# Mutating a minibinder against a hemerythrin-like protein

The target is a hemerythrin-like protein from Hexacorallia.

Target sequence: MGLPPIECPFDIPKPFRHPDLFDKFSNCDPLPIFFLNRWNESFKVFYQNLDDEHRGLFDVVFDVDAKRGDAGAVSKAASAFKGHFTTEEAEMKKGVDAGKLDGAHYKGHCTAHNKFLELFGSFGNNLGDDEINYSMKWLVNHIKSTDFHYKGKLIQ

Starting minibinder sequence: QEELPSKKEMLDFHLELFMESEEFMHKAGKNDDDESYEKAAFARGYAVMSIELVVEDEEEAQELIEEAYEEAEKRLKQ

Backbone model:
Amino acid sequence: MGLPPIECPFDIPKPFRHPDLFDKFSNCDPLPIFFLNRWNESFKVFYQNLDDEHRGLFDVVFDVDAKRGDAGAVSKAASAFKGHFTTEEAEMKKGVDAGKLDGAHYKGHCTAHNKFLELFGSFGNNLGDDEINYSMKWLVNHIKSTDFHYKGKLIQ
Amino acid sequence: QEELPSKKEMLDFHLELFMESEEFMHKAGKNDDDESYEKAAFARGYAVMSIELVVEDEEEAQELIEEAYEEAEKRLKQ
Repeated sequence: MGLPPIECPFDIPKPFRHPDLFDKFSNCDPLPIFFLNRWNESFKVFYQNLDDEHRGLFDVVFDVDAKRGDAGAVSKAASAFKGHFTTEEAEMKKGVDAGKLDGAHYKGHCTAHNKFLELFGSFGNNLGDDEINYSMKWLVNHIKSTDFHYKGKLIQ
Repeated sequence: QEELPSKKEMLDFHLELFMESEEFMHKAGKNDDDESYEKAAFARGYAVMSIELVVEDEEEAQELIEEAYEEAEKRLKQ
């Protein structure tokens, strides 16, 4: 199964394209792992439990890369993603019910979680460079794009 | 001699891209358009990463993005 391509819906004129990001983003190839530092402060959403869980997701993906072919590492990563999404969706639901969080974003956010879990589960235990790079790119983009939307809007 | 965008022009462009992608995500989610939502979310992440690469100070980058998000919310309410 090939990794899904993503088409950018906006026209970004060439002089404004970041040379290290745009071509990878436009053709949806995973970013090279060397662009991904471990979790750092730029990923903060400012909810302690969620920030801790985000850090853990980076750790489990790096562990899968360090232990390629290890079914235990892959299972641990899948469980960590699923557990985090369950927690995050529950917190977001409270924000929606309180009228603080946009229900349209909540729905789109939950769909993104389900699609990634399905894709990650389809990789089996033999994740190579492409699957690992894609998973890390997804994680980085998801936090800085979709998760950033709920900053200041959860009931915690 | 070809003129490249200044640091300020790069920053302004990607802040606008951030705001447009946020508005697009909201509209796509409201219309149950998961494909468009995902495309806009990737564009927004691209904008965030581009802003972070232009701005040296992480706290300054976070503040600029937060202000852009608040502006996008205002646009959606108009």

All structures and effects on binding described here are a model's best estimates, and none has been measured.

## Tyr46Arg and Glu52Ser

Grafting Tyr46Arg and Glu52Ser onto the starting design, the current lead, is predicted to loosen its grip. In the lead's second helix, Tyr46 rests against target Ile12, Leu21 and Phe22 and hydrogen-bonds to the His18 backbone, while Glu52 forms a salt bridge with target Lys144. The mutant cannot be placed reliably on the target. A charge in a hydrophobic patch and a missing salt bridge are both plausible causes.

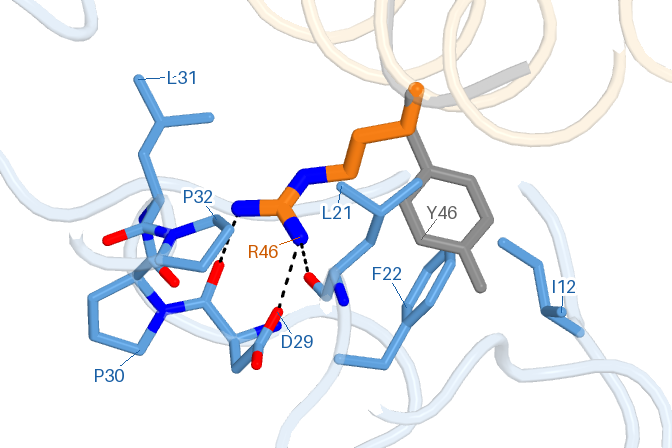
Tyr46Arg near target Ile12, Leu21 and Phe22, with the old side chain gray, the new one orange and target residues blue. Here and below, any dashes link polar atoms that lie close in one sampled model; the discussion ignores those that don't recur across predictions.

## Tyr37Trp and Leu53His

Carrying Tyr37Trp and Leu53His, the binder is probably weaker than the current lead. Tyr37, in helix 2, hydrogen-bonds to target His105 and its backbone; tryptophan gives up this bonding and lies against Gly108, His109, Ala112 and Thr146. His53 keeps leucine's contact with target His18 but loses Leu21. Binder Phe42 picks up target Trp138, which apparently does not compensate.

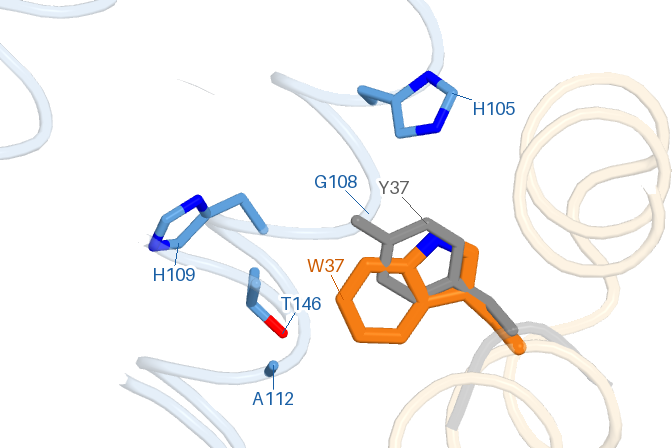
Tyr37Trp with target His105, Gly108, His109, Ala112 and Thr146.

## Ala41Ser

Ala41Ser likely makes the binder neither tighter nor looser, so the current lead stays. This helix 2 residue hydrogen-bonds to target Ser145 through its own backbone, which serine does just as alanine did. The added hydroxyl seems to fit without contributing anything.

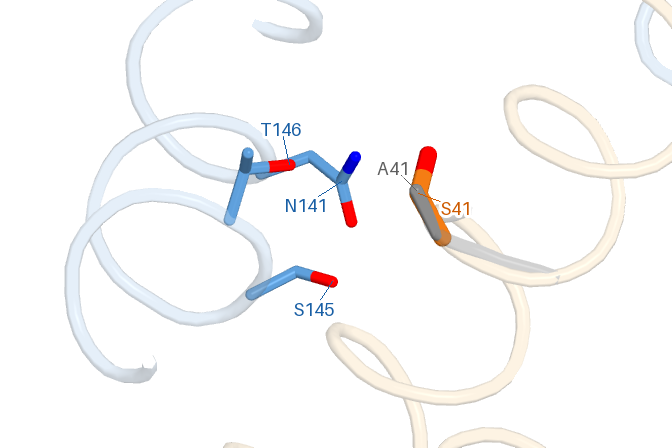
Ala41Ser with target Asn141, Ser145 and Thr146.

## Met49Lys

Between the current lead and the Met49Lys mutant, the better predicted binder is the lead. Met49 extends from helix 2 to target Val140 and Lys144, whereas the mutant has no dependable binding position. Lysine is similarly long and flexible, but its positive tip would probably be unwelcome beside both a valine and another lysine.

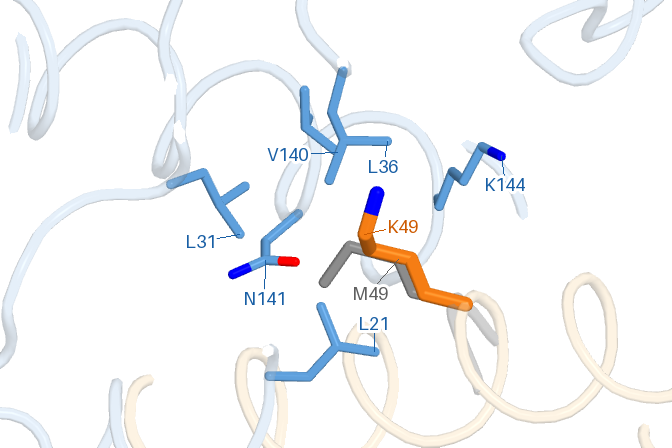
Met49Lys with target Leu21, Val140, Asn141 and Lys144.

## Pro5Met and Leu53Lys

Adding Pro5Met and Leu53Lys to the current lead loosens its modelled grip. Pro5, in the N-terminal loop, sits against target Pro15 and Phe16; methionine finds no lasting partner. Lys53 leaves target His18 and Leu21 for Pro30. The binder also shifts, with its Met10 losing target Phe16 and its Phe13 trading Ile12 and Pro13 for Leu21. Either mutation could be unseating it.

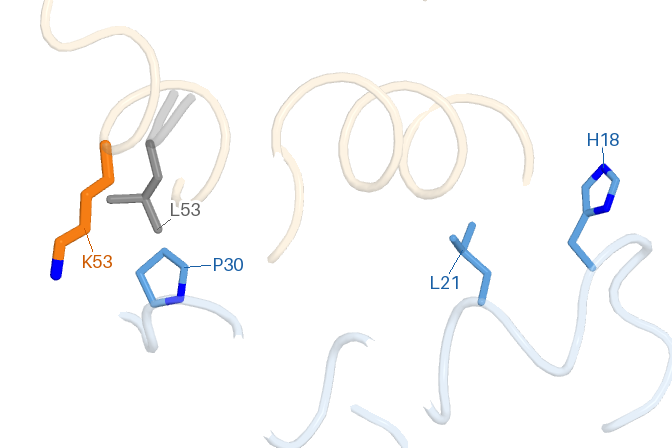
Leu53Lys with target His18, Leu21 and Pro30.

## Ser21His and Gly29Tyr

With Ser21His and Gly29Tyr, the binder is probably far weaker than the current lead. Both sites are in helix 1, where Ser21 touches target Phe10 and Gly29 only grazes Ala104. No convincing arrangement emerges for the mutant complex. Rings now replace very small residues, so crowding at one site or both is a reasonable guess.

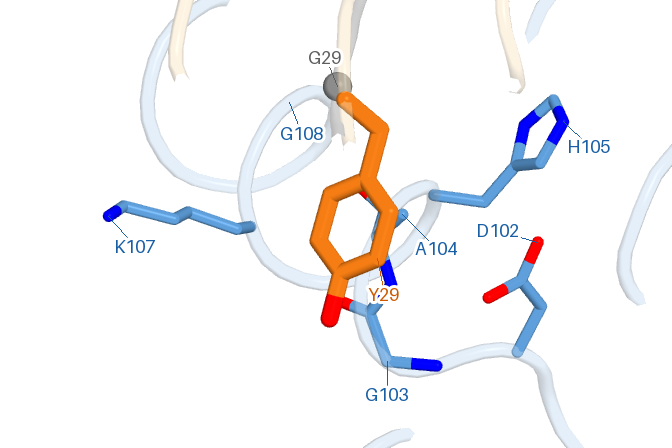
Gly29Tyr, overlaid on the earlier design's position, near target Asp102, Ala104, His105 and Lys107.

## Met25Lys and Asp32Trp

Met25Lys and Asp32Trp likely make the binder much looser than the current lead. Met25, in helix 1, leans on target His105, and Asp32, in the following loop, forms a salt bridge with target Lys107. The model cannot settle on how the mutant binds. Tryptophan cannot supply that salt bridge, and lysine adds charge to a packing site, but their effects cannot be separated.

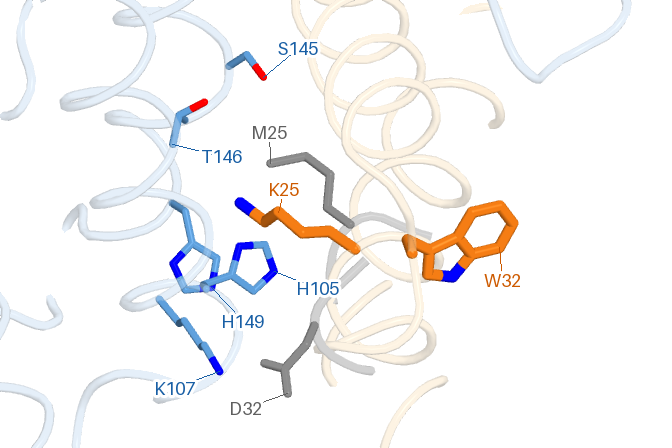
Met25Lys and Asp32Trp, overlaid on the earlier design's position, near target His105, Lys107 and Thr146.

## Ala41Trp

Of the current lead and the Ala41Trp mutant, the lead is expected to bind better. Tryptophan reaches target Trp138 and His142, but the backbone hydrogen bond to target Ser145 disappears. Since serine keeps that bond and is tolerated, the position seems to need a small residue that lets helix 2 approach closely.

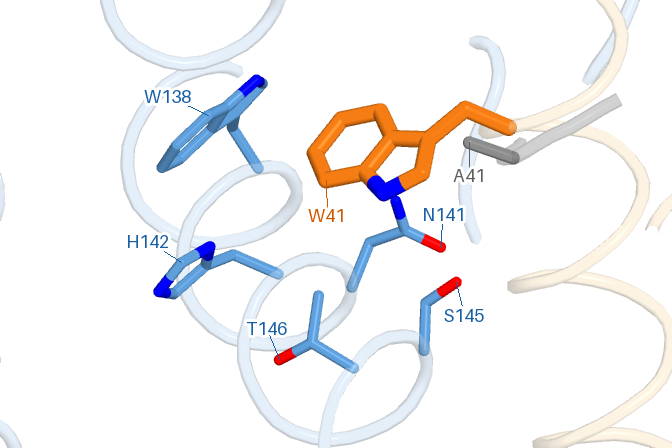
Ala41Trp with target Trp138, His142 and Ser145.

## Ala43Val

Introducing Ala43Val into the current lead is predicted to weaken its hold. Alanine touches target Phe10 from helix 2, and valine extends this to Cys8 and Pro9. Binder Arg44 gains a hydrogen bond to the target's Lys144 backbone, but binder Phe24 loses Pro9. The branched side chain may displace a useful neighbor, and valine also suits helices less well than alanine.

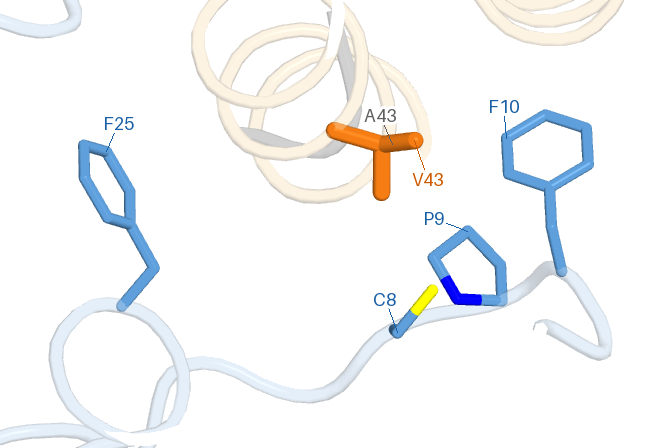
Ala43Val with target Cys8, Pro9, Phe10 and Phe25.

## Met25Phe and Glu52Arg

Carrying Met25Phe and Glu52Arg, the binder is probably much weaker than the current lead. Its placement becomes uncertain, leaving no new contacts to interpret. Arginine puts a positive charge where glutamate paired with target Lys144, and a rigid phenylalanine may fit against target His105 less readily than methionine.

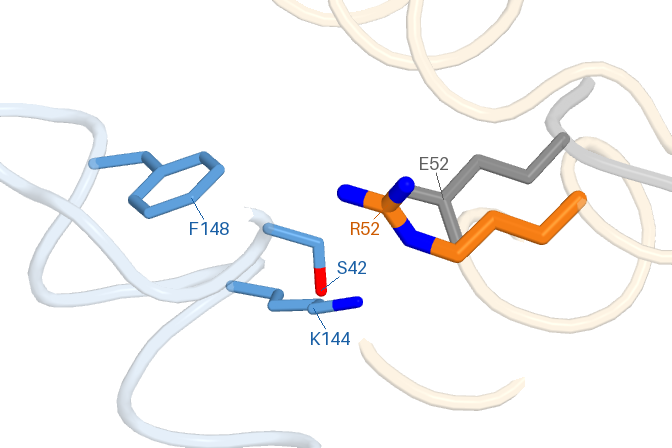
Glu52Arg with target Ser42, Lys144 and Phe148.

## Glu9Lys

Glu9Lys likely makes the binder looser than the current lead. Glutamate and lysine alike only brush target Phe16 from helix 1, so the contacts do not explain the result.

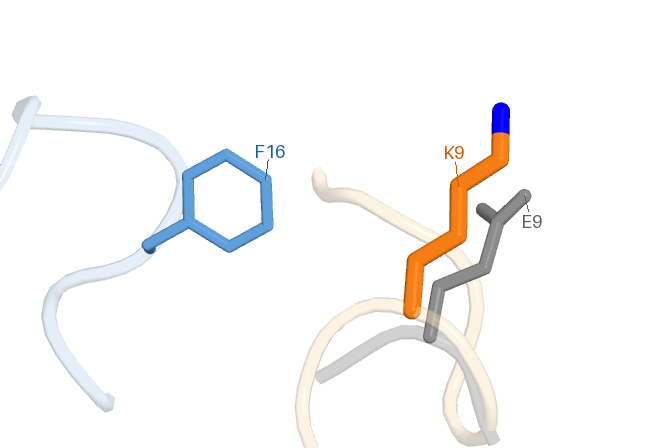
Glu9Lys with target Phe16.

## Glu20Lys and His26Asp

Between the current lead and the mutant with Glu20Lys and His26Asp, the better predicted binder is the mutant, which becomes the new lead. In helix 1, Lys20 lies against target Phe10 as glutamate did. His26 hydrogen-bonded to target Asp102; Asp26 bonds to His105 instead, despite sitting near Asp102's like charge.

Elsewhere, binder Leu53 gains target Phe35, while Ser21 loses target Phe10, Glu22 its bond to His105, and Glu73 its salt bridge with Lys153. These mixed changes do not clearly account for the gain, and neither mutation can be credited alone.

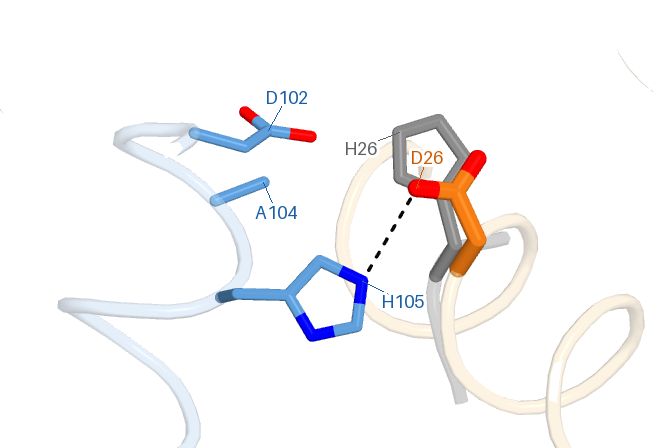
His26Asp with target Asp102, Ala104 and His105.

## Glu52Lys and Leu53Met

Grafting Glu52Lys and Leu53Met onto the current lead is expected to loosen its grip greatly. In this lead, Leu53 nestles among target His18, Leu21, Phe34 and Phe35, next to the salt bridge from Glu52 to target Lys144. The mutant yields no trustworthy complex. Charge reversal is the more obvious suspect, although methionine may also fill leucine's site poorly.

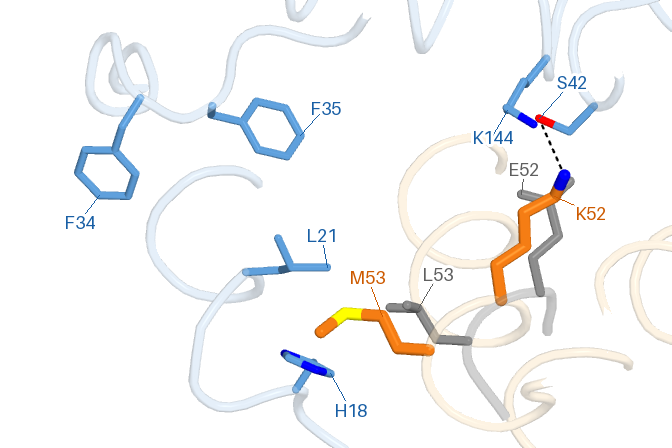
Leu53Met and Glu52Lys with target His18, Leu21, Phe34, Phe35 and Lys144.

## Met10Asp

With Met10Asp, the binder is probably weaker than the current lead. Met10, in helix 1, covers target Phe16, whereas aspartate hydrogen-bonds to His18. Binder Phe42 also loses target Cys8, and Leu53 loses Phe35. The new polar bond appears to be a poor trade for hydrophobic packing.

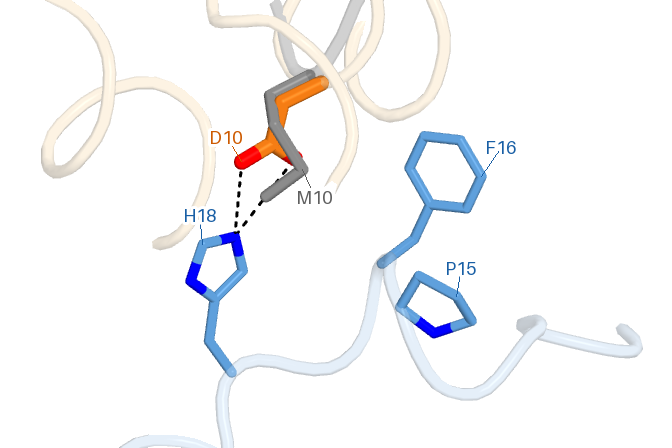
Met10Asp with target Pro15, Phe16 and His18.

## Glu22Thr and Glu52Ile

Glu22Thr and Glu52Ile likely make the binder far looser than the current lead. Glu22 only skims target His105 and His149 from helix 1, and threonine makes no persistent contact. Ile52 abandons target Lys144 for Phe34 and Phe35. Binder Tyr46 and Gln62 gain packing, but Lys20 loses target Phe10, Met25 loses His105, and Tyr37 loses a hydrogen bond to His105.

Serine, arginine, lysine and isoleucine at position 52 all remove the negative charge, and all appear in poorer predicted binders. This suggests the salt bridge matters, though each came with another mutation.

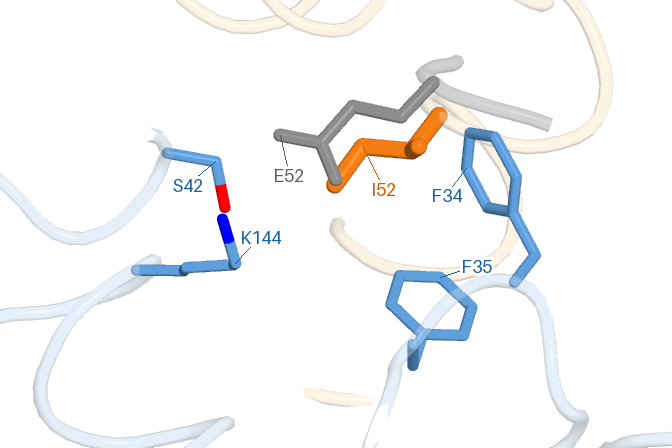
Glu52Ile with target Phe34, Phe35 and Lys144.

## Glu58Leu

Of the current lead and the Glu58Leu mutant, the mutant is expected to bind better, and it is carried forward. Glu58, in helix 3, lies against target Glu41 and Ser42 and hydrogen-bonds to the Ser42 backbone. Leucine keeps the packing without the bond. Removing a negative charge beside target Glu41 plausibly outweighs that loss.

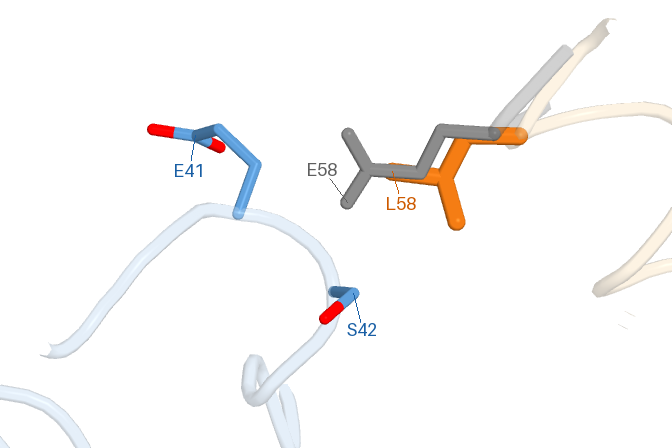
Glu58Leu with target Glu41 and Ser42.

## Ala40Val

Adding Ala40Val to the current lead loosens its computed grip. Ala40, in helix 2, scarcely reaches target Pro9, while valine presses on Phe10. Binder Glu73 regains its salt bridge with target Lys153, but Phe24 loses Pro9, Met25 loses Thr146, and Asp26 loses its bond to His105. As at position 43, extra bulk near this target loop seems to disturb helix 1.

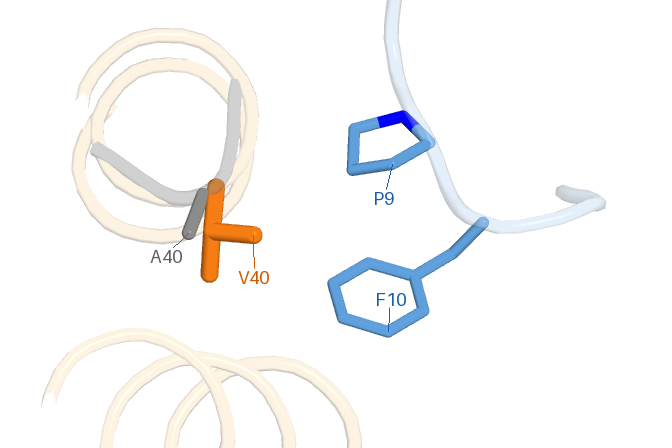
Ala40Val with target Pro9 and Phe10.

## Asp34Leu and Ser50Asp

Carrying Asp34Leu and Ser50Asp, both in helix 2, the binder is probably weaker than the current lead. Leu34 touches target Thr111 just as aspartate did. Ser50 lightly contacts target Leu21, and Asp50 grazes His18 as well. Binder Met25 again loses target Thr146, and Asp26 its bond to His105. A charge near Leu21 may be unfavorable, but the local contacts settle little.

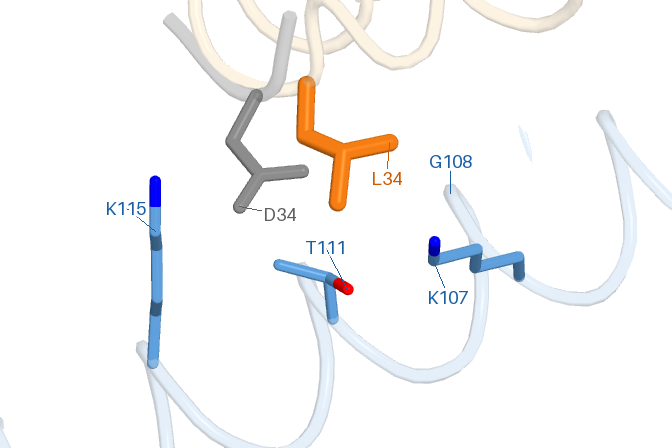
Asp34Leu with target Lys107, Gly108, Thr111 and Lys115.

## The overall best design

The best design carries Glu20Lys, His26Asp and Glu58Leu. It is predicted to bind far better than the starting design, with a confidently modelled interface.

Final sequence: QEELPSKKEMLDFHLELFMKSEEFMDKAGKNDDDESYEKAAFARGYAVMSIELVVEDLEEAQELIEEAYEEAEKRLKQ

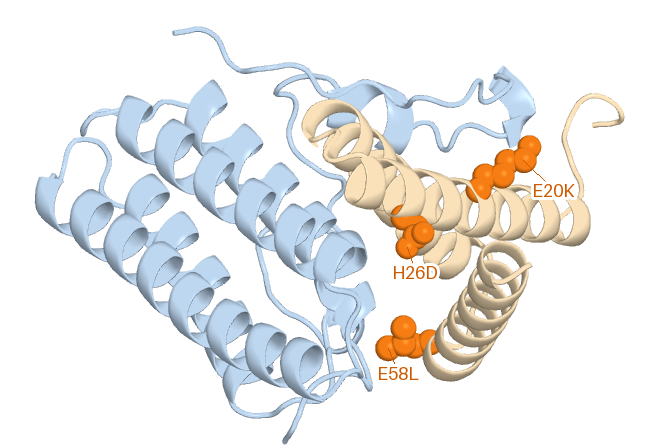
The final complex, with the target pale blue, the binder pale orange and the side chains that differ from the start shown as orange spheres.

## What this target wants from a binder

The predictions favor hydrophobic side chains over the target's N-terminal region. Binder Pro5, Met10 and Phe13 gather around target Phe16, and Leu17 and Phe24 cover Phe10. From helix 2, Phe42, Tyr46, Met49 and Leu53 span a patch that includes target Leu21, Phe22, Phe25, Phe35 and Val140. Charged replacements at binder positions 10 and 49 each weaken predicted binding on their own.

Around this core, the models favor keeping specific polar partners: binder Glu52 for target Lys144, Asp32 for Lys107, and Tyr37 for His105, although these were only changed in paired mutations. Binder Lys20 and Asp26 are favored as a pair. At position 58, beside target Glu41, leucine is preferred to glutamate, while position 9 prefers glutamate to lysine for reasons that remain unclear.

Small residues are favored where helix 2 runs close to the target: alanine at 40 and 43, and alanine or serine at 41. The predictions argue against adding bulk at these sites, placing charge in the hydrophobic patches, or removing the acid opposite target Lys144. A larger side chain that touches more of the target can still lower predicted affinity when established contacts are lost.